# Editing a minibinder against a Sel1 repeat protein

The binder covered a mostly helical surface of a Sel1 repeat family protein from Pseudomonadota, where arginines and lysines lay among asparagines, aromatic rings and leucines. All structures and binding effects described here were computed, and none was measured in an experiment.

Target sequence: MKNYAKNLVIAAALTGAACPVLADYQQGLTAYRGGDYATAMRQFSADAAKGSAPAQNDLGVMYEKGQGVPVNYEQAFNWYKKAADQGFAPAQTSLGYLYSEGLGVGRDYAQAMVWNRKAADQNFAQAMNNIGALYENGQGVPIDLTLAADWYRKAADLNSASAQTNLGFLYARGRGVAKDDAMAVSLYRKAAAQDFPLALNNLGFMTAEGRGTRQDFAAAAELYRKAAALKSGRAQMNLAKLYEEGKGVAQSNARALSILEESAKDGYKPAMRRLSQVYAKGELGQKVDLEKSRQWELKGL

Starting binder, 75 residues: MTEKERTLEDLDFVLEEFPEFLEQFDPQEIKRMEERLADDDDDDDDFDDDFFNNDENYEDFKFMVKKIRRLLREL

Folding the sequences together gives this model.
């Protein structure tokens, strides 16, 4: 898309011709990024009707996410299918996702594999990561953790943060590969450098435990803090535990409790379950309060 | 309110929430979670394993089933 737009601008400059296709699509992108979904929908619809695969894909996204229109997975599927049939790798990957989740189409892992393979043949890293997940979870194929690791490695070599994180987890647990904490840390660092929240959290955990890297609770706290700022509830839980234990930070029951409450307010159910325990057992400086404990437990369902 | 009345209210709440939770999964996913829970012992891993990228859907499923079992025992 970036190279396509650049080529059209160059061609228009060389010929002196107006570039109506570039003008329409760029107006749609600008509107979309600015949150003007009505304008984005009009521009993408016009270009999609002319057969633009990027515009067809963008309509699919708008229907999938309910941007400018109510969520409609059948319409998302139809627009993605038009773009995917033209060989547009992002749309092929999105079709694979809809098939895996049964959104707008009956769940079908075999079709998910077919469409992800088409996109992976174009070196689309997200599709390679999705294929790895299909093998890891035994979805439409028998579980094969070695093959899952191989697919994740292809995507990770293309700098996919999600694949780097998934492969790192396999190395950290010795699943499909020989356990190697140093390799796991190396992969998590690459994904964390891209501000991938799960990688920041997992690197924080490895750093706190001294696995594959020197143990450093203060560094772990900073990694968890970054992941928490990116809305990782798991990182909030891990940071709260460091405050509870006074590891790498000054011990503080009040800060631990405040972090748990923020995580629960954001909808993270494990934090609600932890708060239930806090009030059931009188932890973090709180008095036992069985009614408050019950209320948090029910929310955490 | 009595403890029995409280238990029945809590049970009614969970029995409303659990089917809605299950709607996001197909029957094969539910069956896999049921089979995994049947093999799971009561001695869960400590919180360290819970804070990796584990299967949170399974952990939510397990939590709800154990809550239902506990409430039923209290009746």
């Amino acid at each position: 898309m970036k190279n396509y737009a650049k080529n059209l601008v160059i061609a228009a400059a060389l010929t002196g011709a107006a570039c109506p296709v570039l003008a329409d699509y760029q107006q749609g992108l600008t509107a979309y990024r600015g949150g003007d979904y009505a304008t984005a929908m009009r521009q993408f619809s016009a270009d999609a009707a002319k057969g633009s695969a990027p515009a067809q894909n963008d309509l699919g996204v708008m229907y999938e996410k309910g941007q400018g229109v109510p969520v409609n997975y059948e319409q998302a599927f139809n627009w993605y299918k038009k773009a995917a049939d033209q060989g547009f790798a992002p749309a092929q990957t999105s079709l694979g996702y809809l098939y895996s989740e049964g959104l707008g189409v009956g769940r079908d892992y075999a079709q998910a594999m077919v469409w992800n393979r088409k996109a992976a043949d174009q070196n689309f890293a997200q599709a390679m990561n999705n294929i790895g997940a299909l093998y890891e979870n035994g979805q439409g194929v028998p579980i094969d953790l070695t093959l899952a690791a191989d697919w994740y490695r292809k995507a990770a070599d293309l700098n996919s943060a999600s694949a780097q994180t998934n492969l790192g987890f396999l190395y950290a647990r010795g699943r499909g590969v020989a356990k190697d904490d140093a390799m796991a840390v190396s992969l998590y660092r690459k994904a964390a450098a891209q501000d991938f929240p799960l990688a920041l959290n997992n690197l924080g955990f490895m750093t706190a435990e001294g696995r594959g890297t020197r143990q450093d609770f203060a560094a772990a706290a900073e990694l968890y803090r970054k992941a928490a700022a990116l809305k990782s509830g798991r990182a909030q839980m891990n940071l709260a535990k460091l405050y509870e234990e006074g590891k790498g930070v000054a011990q503080s029951n009040a800060r631990a409790l405040s972090i748990l409450e923020e995580s629960a307010k954001d909808g993270y159910k494990p934090a609600m379950r932890r708060l239930s325990q806090v009030y059931a057992k009188g932890e973090l400086g709180q008095k036992v309060d069985l009614e408050k404990s019950r209320q948090w437990e029910l929310k955490g369902l | 309110m009595t403890e029995k009345e409280r238990t029945l209210e809590d049970l009614d709440f969970v029995l409303e929430e659990f089917p809605e939770f299950l709607e996001q999964f197909d029957p094969q996913e539910i069956k896999r979670m049921e089979e995994r829970l049947a093999d799971d012992d009561d001695d869960d891993d400590d919180f360290d394993d819970d804070f990796f990228n584990n299967d949170e859907n399974y952990e939510d499923f397990k939590f709800m089933v154990k809550k239902i079992r506990r409430l039923l025992r209290e009746l």

In each round, a script edited the best design so far, called the parent sequence. Edits were carried forward only when predicted binding improved.

## Round 1: Arg6 to Leu and Glu59 to Lys

With these edits, binding was predicted to suffer. Binder Arg6 had formed a salt bridge with target Glu291, despite the like charge of nearby Arg294, while binder Glu59 only grazed target Arg273. The variant could not be placed reliably. Losing the bridge or adding positive charge near an arginine may have hurt.

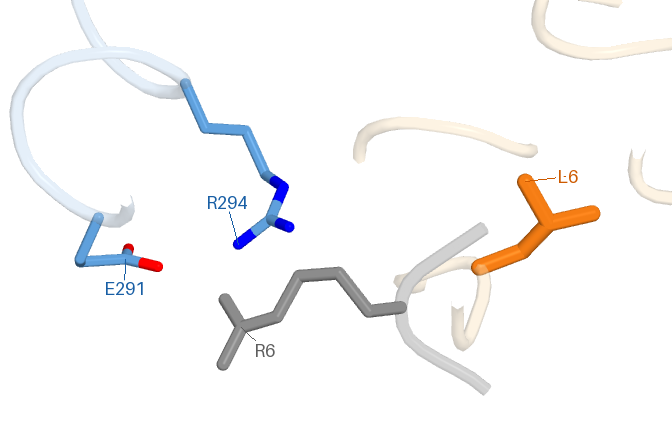
Arg6 to Leu overlaid on the parent pose near Glu291 and Arg294, with the old side chain gray, the new one orange and target residues blue. Each close-up shows one of several predicted models, with close polar atoms joined by dashes; only those that persist from model to model count as bonds in the text.

## Round 2: Asp49 to Glu and Glu59 to Arg

This pair gave a binder expected to be far looser than the parent sequence. The original acids had lightly touched target Arg173 and Arg273, respectively, and no dependable pose emerged. Such marginal contacts explained little, although both losses so far involved a positive charge at binder position 59.

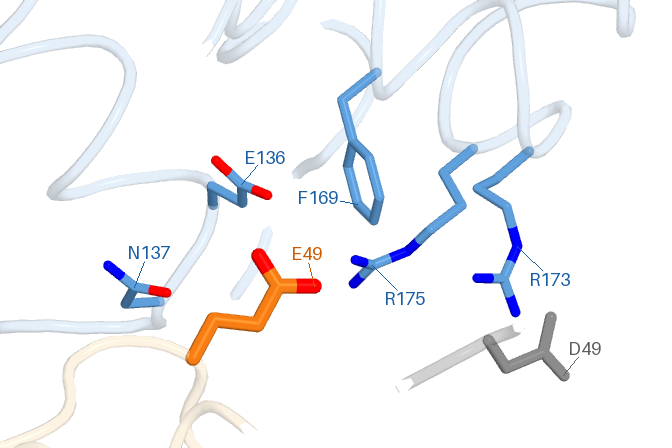
Asp49 to Glu overlaid on the parent pose near target Phe169, Arg173 and Arg175.

## Round 3: Phe63 to Trp

Phe63 to Trp on the binder sent predicted binding down. The phenylalanine had rested against target Arg273, Glu297 and Leu301. The larger indole may not have fitted there, but its placement was uncertain.

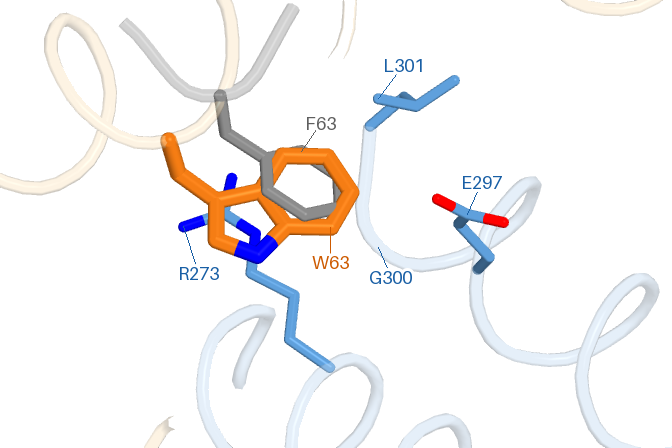
Phe63 to Trp among target Arg273, Glu297, Gly300 and Leu301.

## Round 4: Phe51 to Pro

After Phe51 to Pro, the binder was predicted to bind more tightly, and the edit was kept. In the binder's loop, Phe51 had contacted target Asn238 and made a backbone hydrogen bond to Asn201. With proline, the backbone bonded to both asparagines and the residue lay against target Phe205. Binder Asp46 also gained a salt bridge to target Lys281. Proline restricts backbone rotation, so it plausibly favored a loop shape suited to this surface.

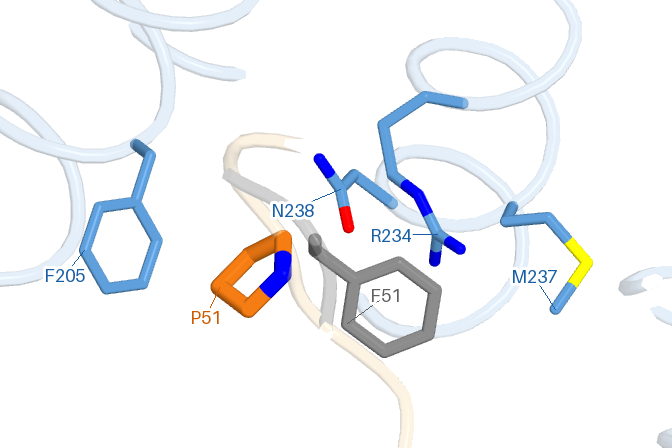
Phe51 to Pro beside target Phe205, Arg234, Met237 and Asn238.

## Round 5: Phe13 to Gly and Glu56 to Ile

Making these edits was expected to compromise binding. Binder Phe13 had covered target Leu298 and Leu301, whereas glycine held no lasting contact. Binder position 56 traded a faint touch on target Tyr268 for packing against Pro270. Glycine removes hydrophobic surface and tends to destabilize helices, but neither edit was tested alone.

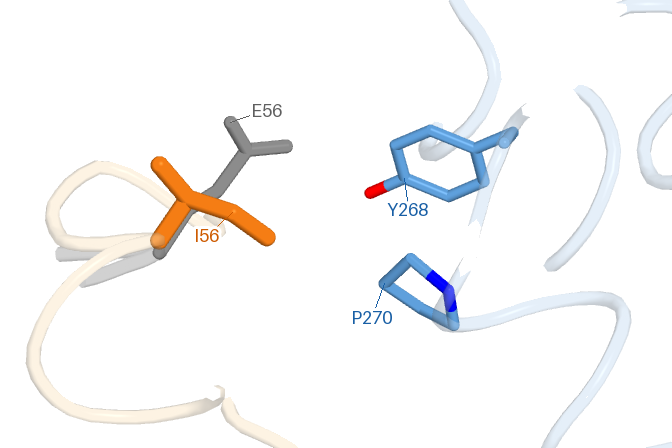
Glu56 to Ile near target Tyr268 and Pro270.

## Round 6: Phe52 to Glu

The computed outcome for Phe52 to Glu was a much looser binder. The loop's ring had nestled among target Phe169, Tyr188, Asn202, Phe205 and Met206. Glutamate retained only Phe205 and added a salt bridge to target Arg173, apparently poor compensation for leaving a largely hydrophobic pocket unfilled.

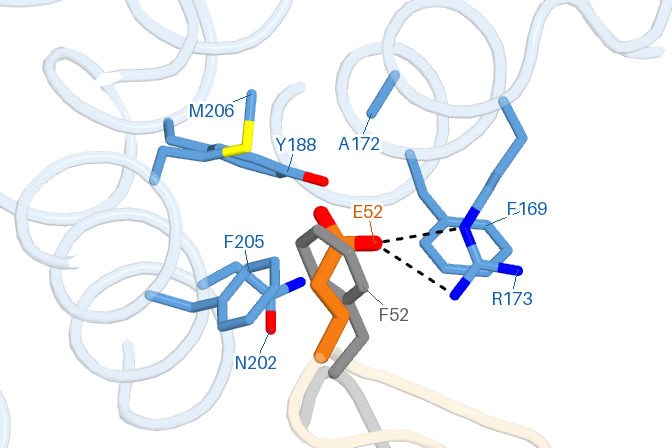
Phe52 to Glu among target Phe169, Arg173, Tyr188, Phe205 and Met206.

## Round 7: Pro51 to Asn

Pro51 to Asn on the binder drove modelled binding sharply down. Proline had touched target Phe205 and made backbone bonds to Asn201 and Asn238, while the variant had no trustworthy pose. Having outperformed both phenylalanine and asparagine, proline probably contributed through its rigid shape.

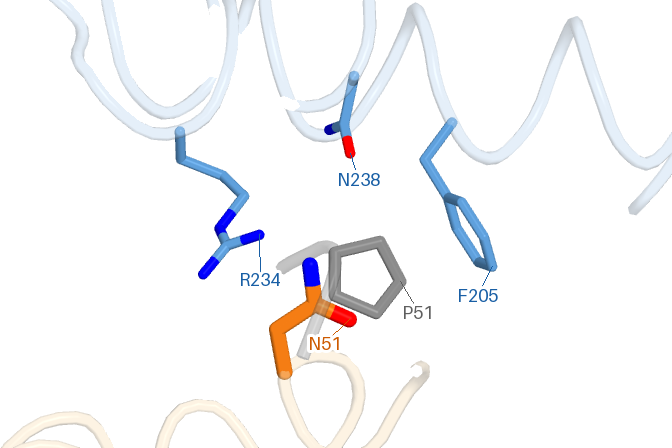
Pro51 to Asn overlaid on the parent pose near target Phe205, Arg234 and Asn238.

## Round 8: Asp10 to Asn and Val14 to Lys

After these edits to its first helix, the binder was predicted to bind far more loosely. Asp10 had paired with target Arg294, and Val14 had leaned on target Leu301. The new arrangement was unresolved, but neutralizing the acid and putting a charge beside leucine were both plausible costs.

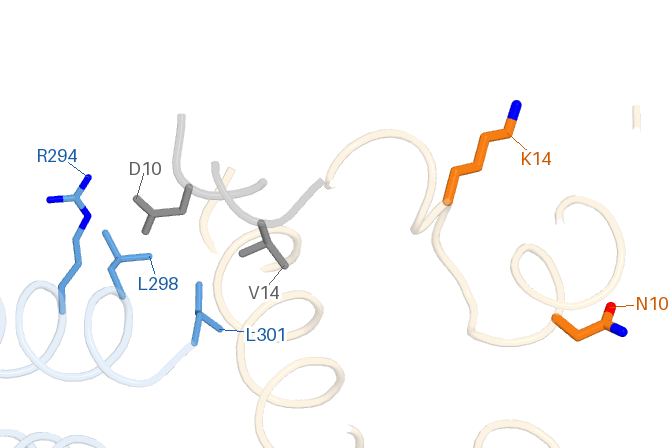
Asp10 to Asn and Val14 to Lys overlaid on the parent pose near target Arg294, Leu298 and Leu301.

## Round 9: Arg6 to Leu and Val14 to Ala

With this pair, binding was expected to be severely compromised. Leucine could not reproduce the salt bridge to target Glu291, and alanine offered less surface to target Leu301. Without a reliable pose, either or both could have been responsible.

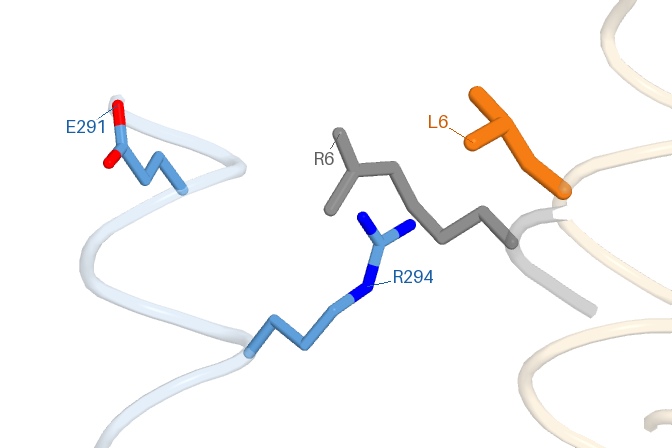
Arg6 to Leu beside target Glu291 and Arg294.

## Round 10: Phe47 to Tyr and Asp60 to Tyr

The two tyrosines gave a binder predicted to be much looser than the parent sequence. Binder Phe47 had lain against target Pro270, Arg273, Arg274 and Gln277, and binder Asp60 had formed a salt bridge with Arg273. The variant's position was uncertain, but losing that charge pair was a possible cause.

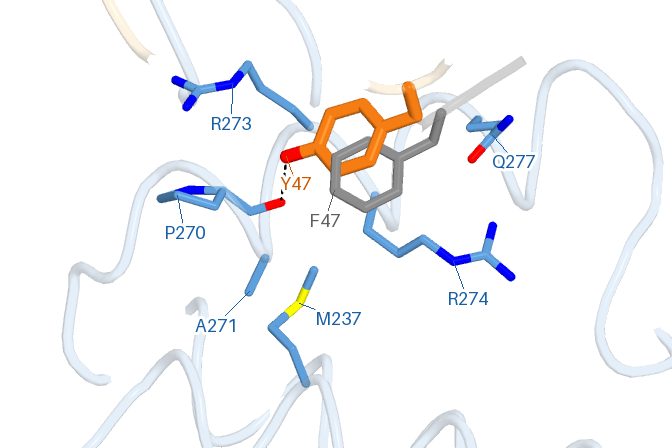
Phe47 to Tyr among target Pro270, Arg273, Arg274 and Gln277.

## Round 11: Asp49 to Glu

Asp49 to Glu on the binder left predicted binding about flat. In this parent sequence, Asp49 formed a salt bridge with target Arg234. The longer glutamate kept it, bridged to target Arg273 and touched Pro270, yet the extra contacts brought no evident benefit. This cast suspicion on Glu59 to Arg in round 2, although the parent sequence had since changed.

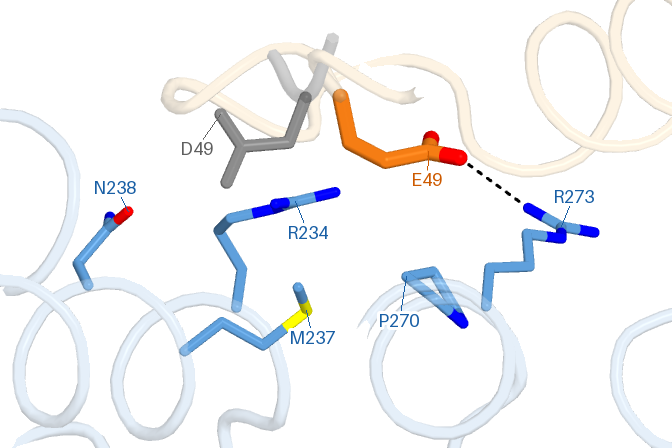
Asp49 to Glu near target Arg234, Pro270 and Arg273.

## Round 12: Phe47 to Tyr and Asn53 to Gly

After these loop edits, the binder was expected to bind more tightly, and both were kept. Tyr47 retained contact with target Arg273, Arg274 and Gln277. Asn53 had only brushed target Arg234, whereas Gly53 made a backbone hydrogen bond to target Asn202. Binder Asn54 also gained a hydrogen bond to Asn202, as did binder Glu29 to target Gln139.

Glycine's backbone freedom may have let the loop settle, though its effect was not isolated. Tyrosine's acceptance here suggested that Asp60 to Tyr had been the liability in round 10.

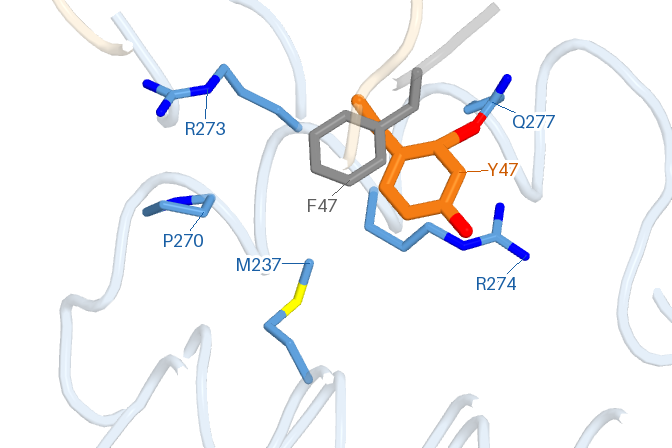
Phe47 to Tyr beside target Arg273, Arg274 and Gln277.

## Round 13: Asp49 to Pro

Introducing this proline was predicted to improve binding, and it was carried forward. By now, binder Asp49 had no persistent target contact, and proline merely skimmed target Arg234 and Met237. The contacts did not explain the gain; a stiffer loop was one possibility.

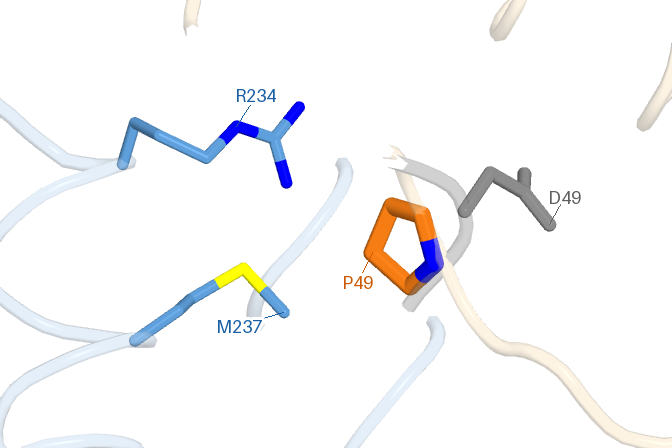
Asp49 to Pro near target Arg234 and Met237.

## Round 14: Phe63 to Tyr and Arg70 to Lys

This variant's computed binding was on par with the parent sequence. Binder Tyr63 still lay against target Arg273 and Leu301 and now hydrogen-bonded to Glu297, while binder Lys70 lost arginine's salt bridge to that glutamate. Gain and loss may have cancelled.

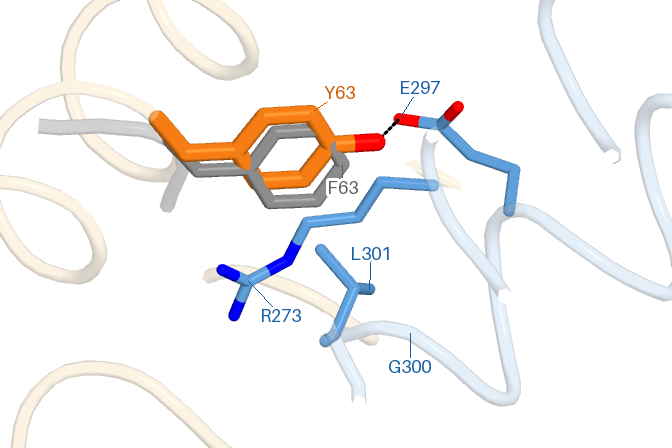
Phe63 to Tyr among target Arg273, Glu297, Gly300 and Leu301.

## Round 15: Phe13 to Leu and Glu29 to Gln

These edits on the binder moved predicted binding up, and both were kept. Leu13 held target Leu298 but released Leu301, which binder Glu17 now contacted. Gln29 lost the hydrogen bond to target Gln139, only grazing it and Tyr109, while binder Asp26 settled against target Arg107 and Tyr109. Because both edited positions lost contacts, the benefit may have come from adjustments elsewhere.

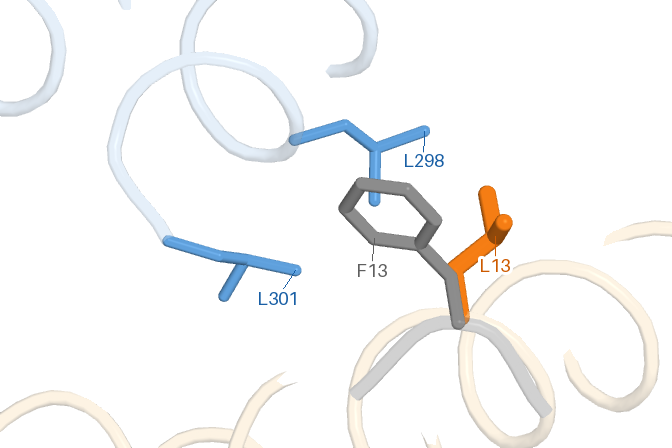
Phe13 to Leu beside target Leu298 and Leu301.

## Round 16: Asp46 to Glu

After Asp46 to Glu, the binder was expected to bind about as before. Either acid formed a salt bridge with target Lys281, suggesting that the loop tolerated the extra length. Elsewhere, binder Asp55 gained a bridge to target Arg173, and binder Asp26 left target Arg107.

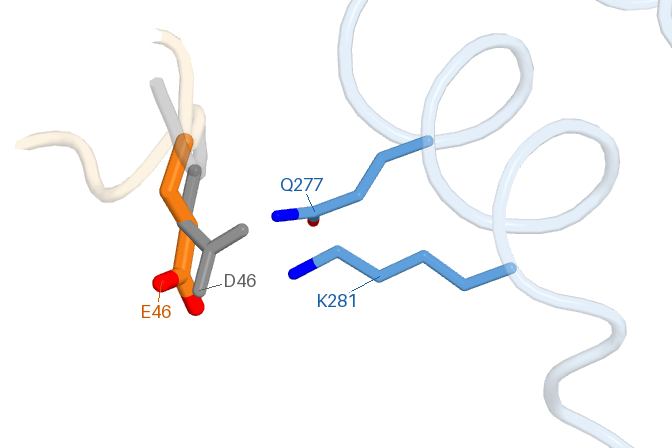
Asp46 to Glu near target Gln277 and Lys281.

## The final design

The best design came from round 15, with predicted binding far better than at the start. It carried Phe13 to Leu, Glu29 to Gln, Phe47 to Tyr, Asp49 to Pro, Phe51 to Pro and Asn53 to Gly.

Final sequence: MTEKERTLEDLDLVLEEFPEFLEQFDPQQIKRMEERLADDDDDDDDYDPDPFGNDENYEDFKFMVKKIRRLLREL

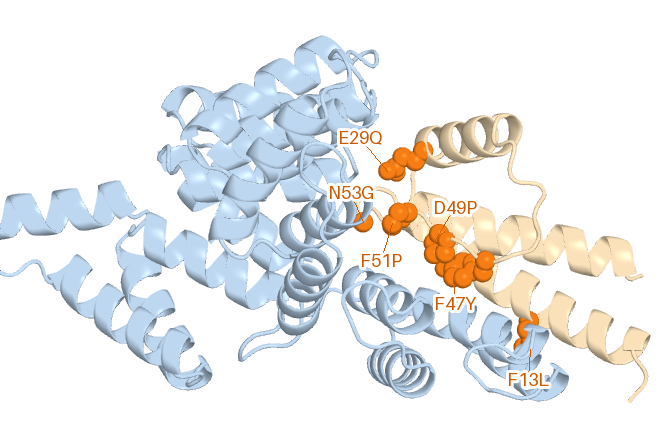
The final complex, with the target pale blue, the binder pale orange and side chains that differ from the start as orange spheres.

## What this target wants from a binder

The predictions favored a binder loop with prolines at 49 and 51 and an aromatic Phe52 in the target pocket around Phe169, Phe205 and Met206. Tyr47 and Gly53 helped as a pair, and either acid served at 46.

On the binder's helices, the favored designs kept hydrophobic side chains at 13 and 14 against target Leu298 and Leu301, and phenylalanine at 63, where tyrosine also appeared tolerable. They paired binder Arg6, Asp10 and Asp60 with target Glu291, Arg294 and Arg273, respectively, although those bridges were probed only in double edits.

The predictions argued against glutamate at binder position 52, asparagine at 51 and tryptophan at 63. Less directly, they disfavored positive charge at 59, glycine at 13, and lysine or alanine at 14. Overall, they seemed to reward loop shape and preserved hydrophobic packing more than additional salt bridges.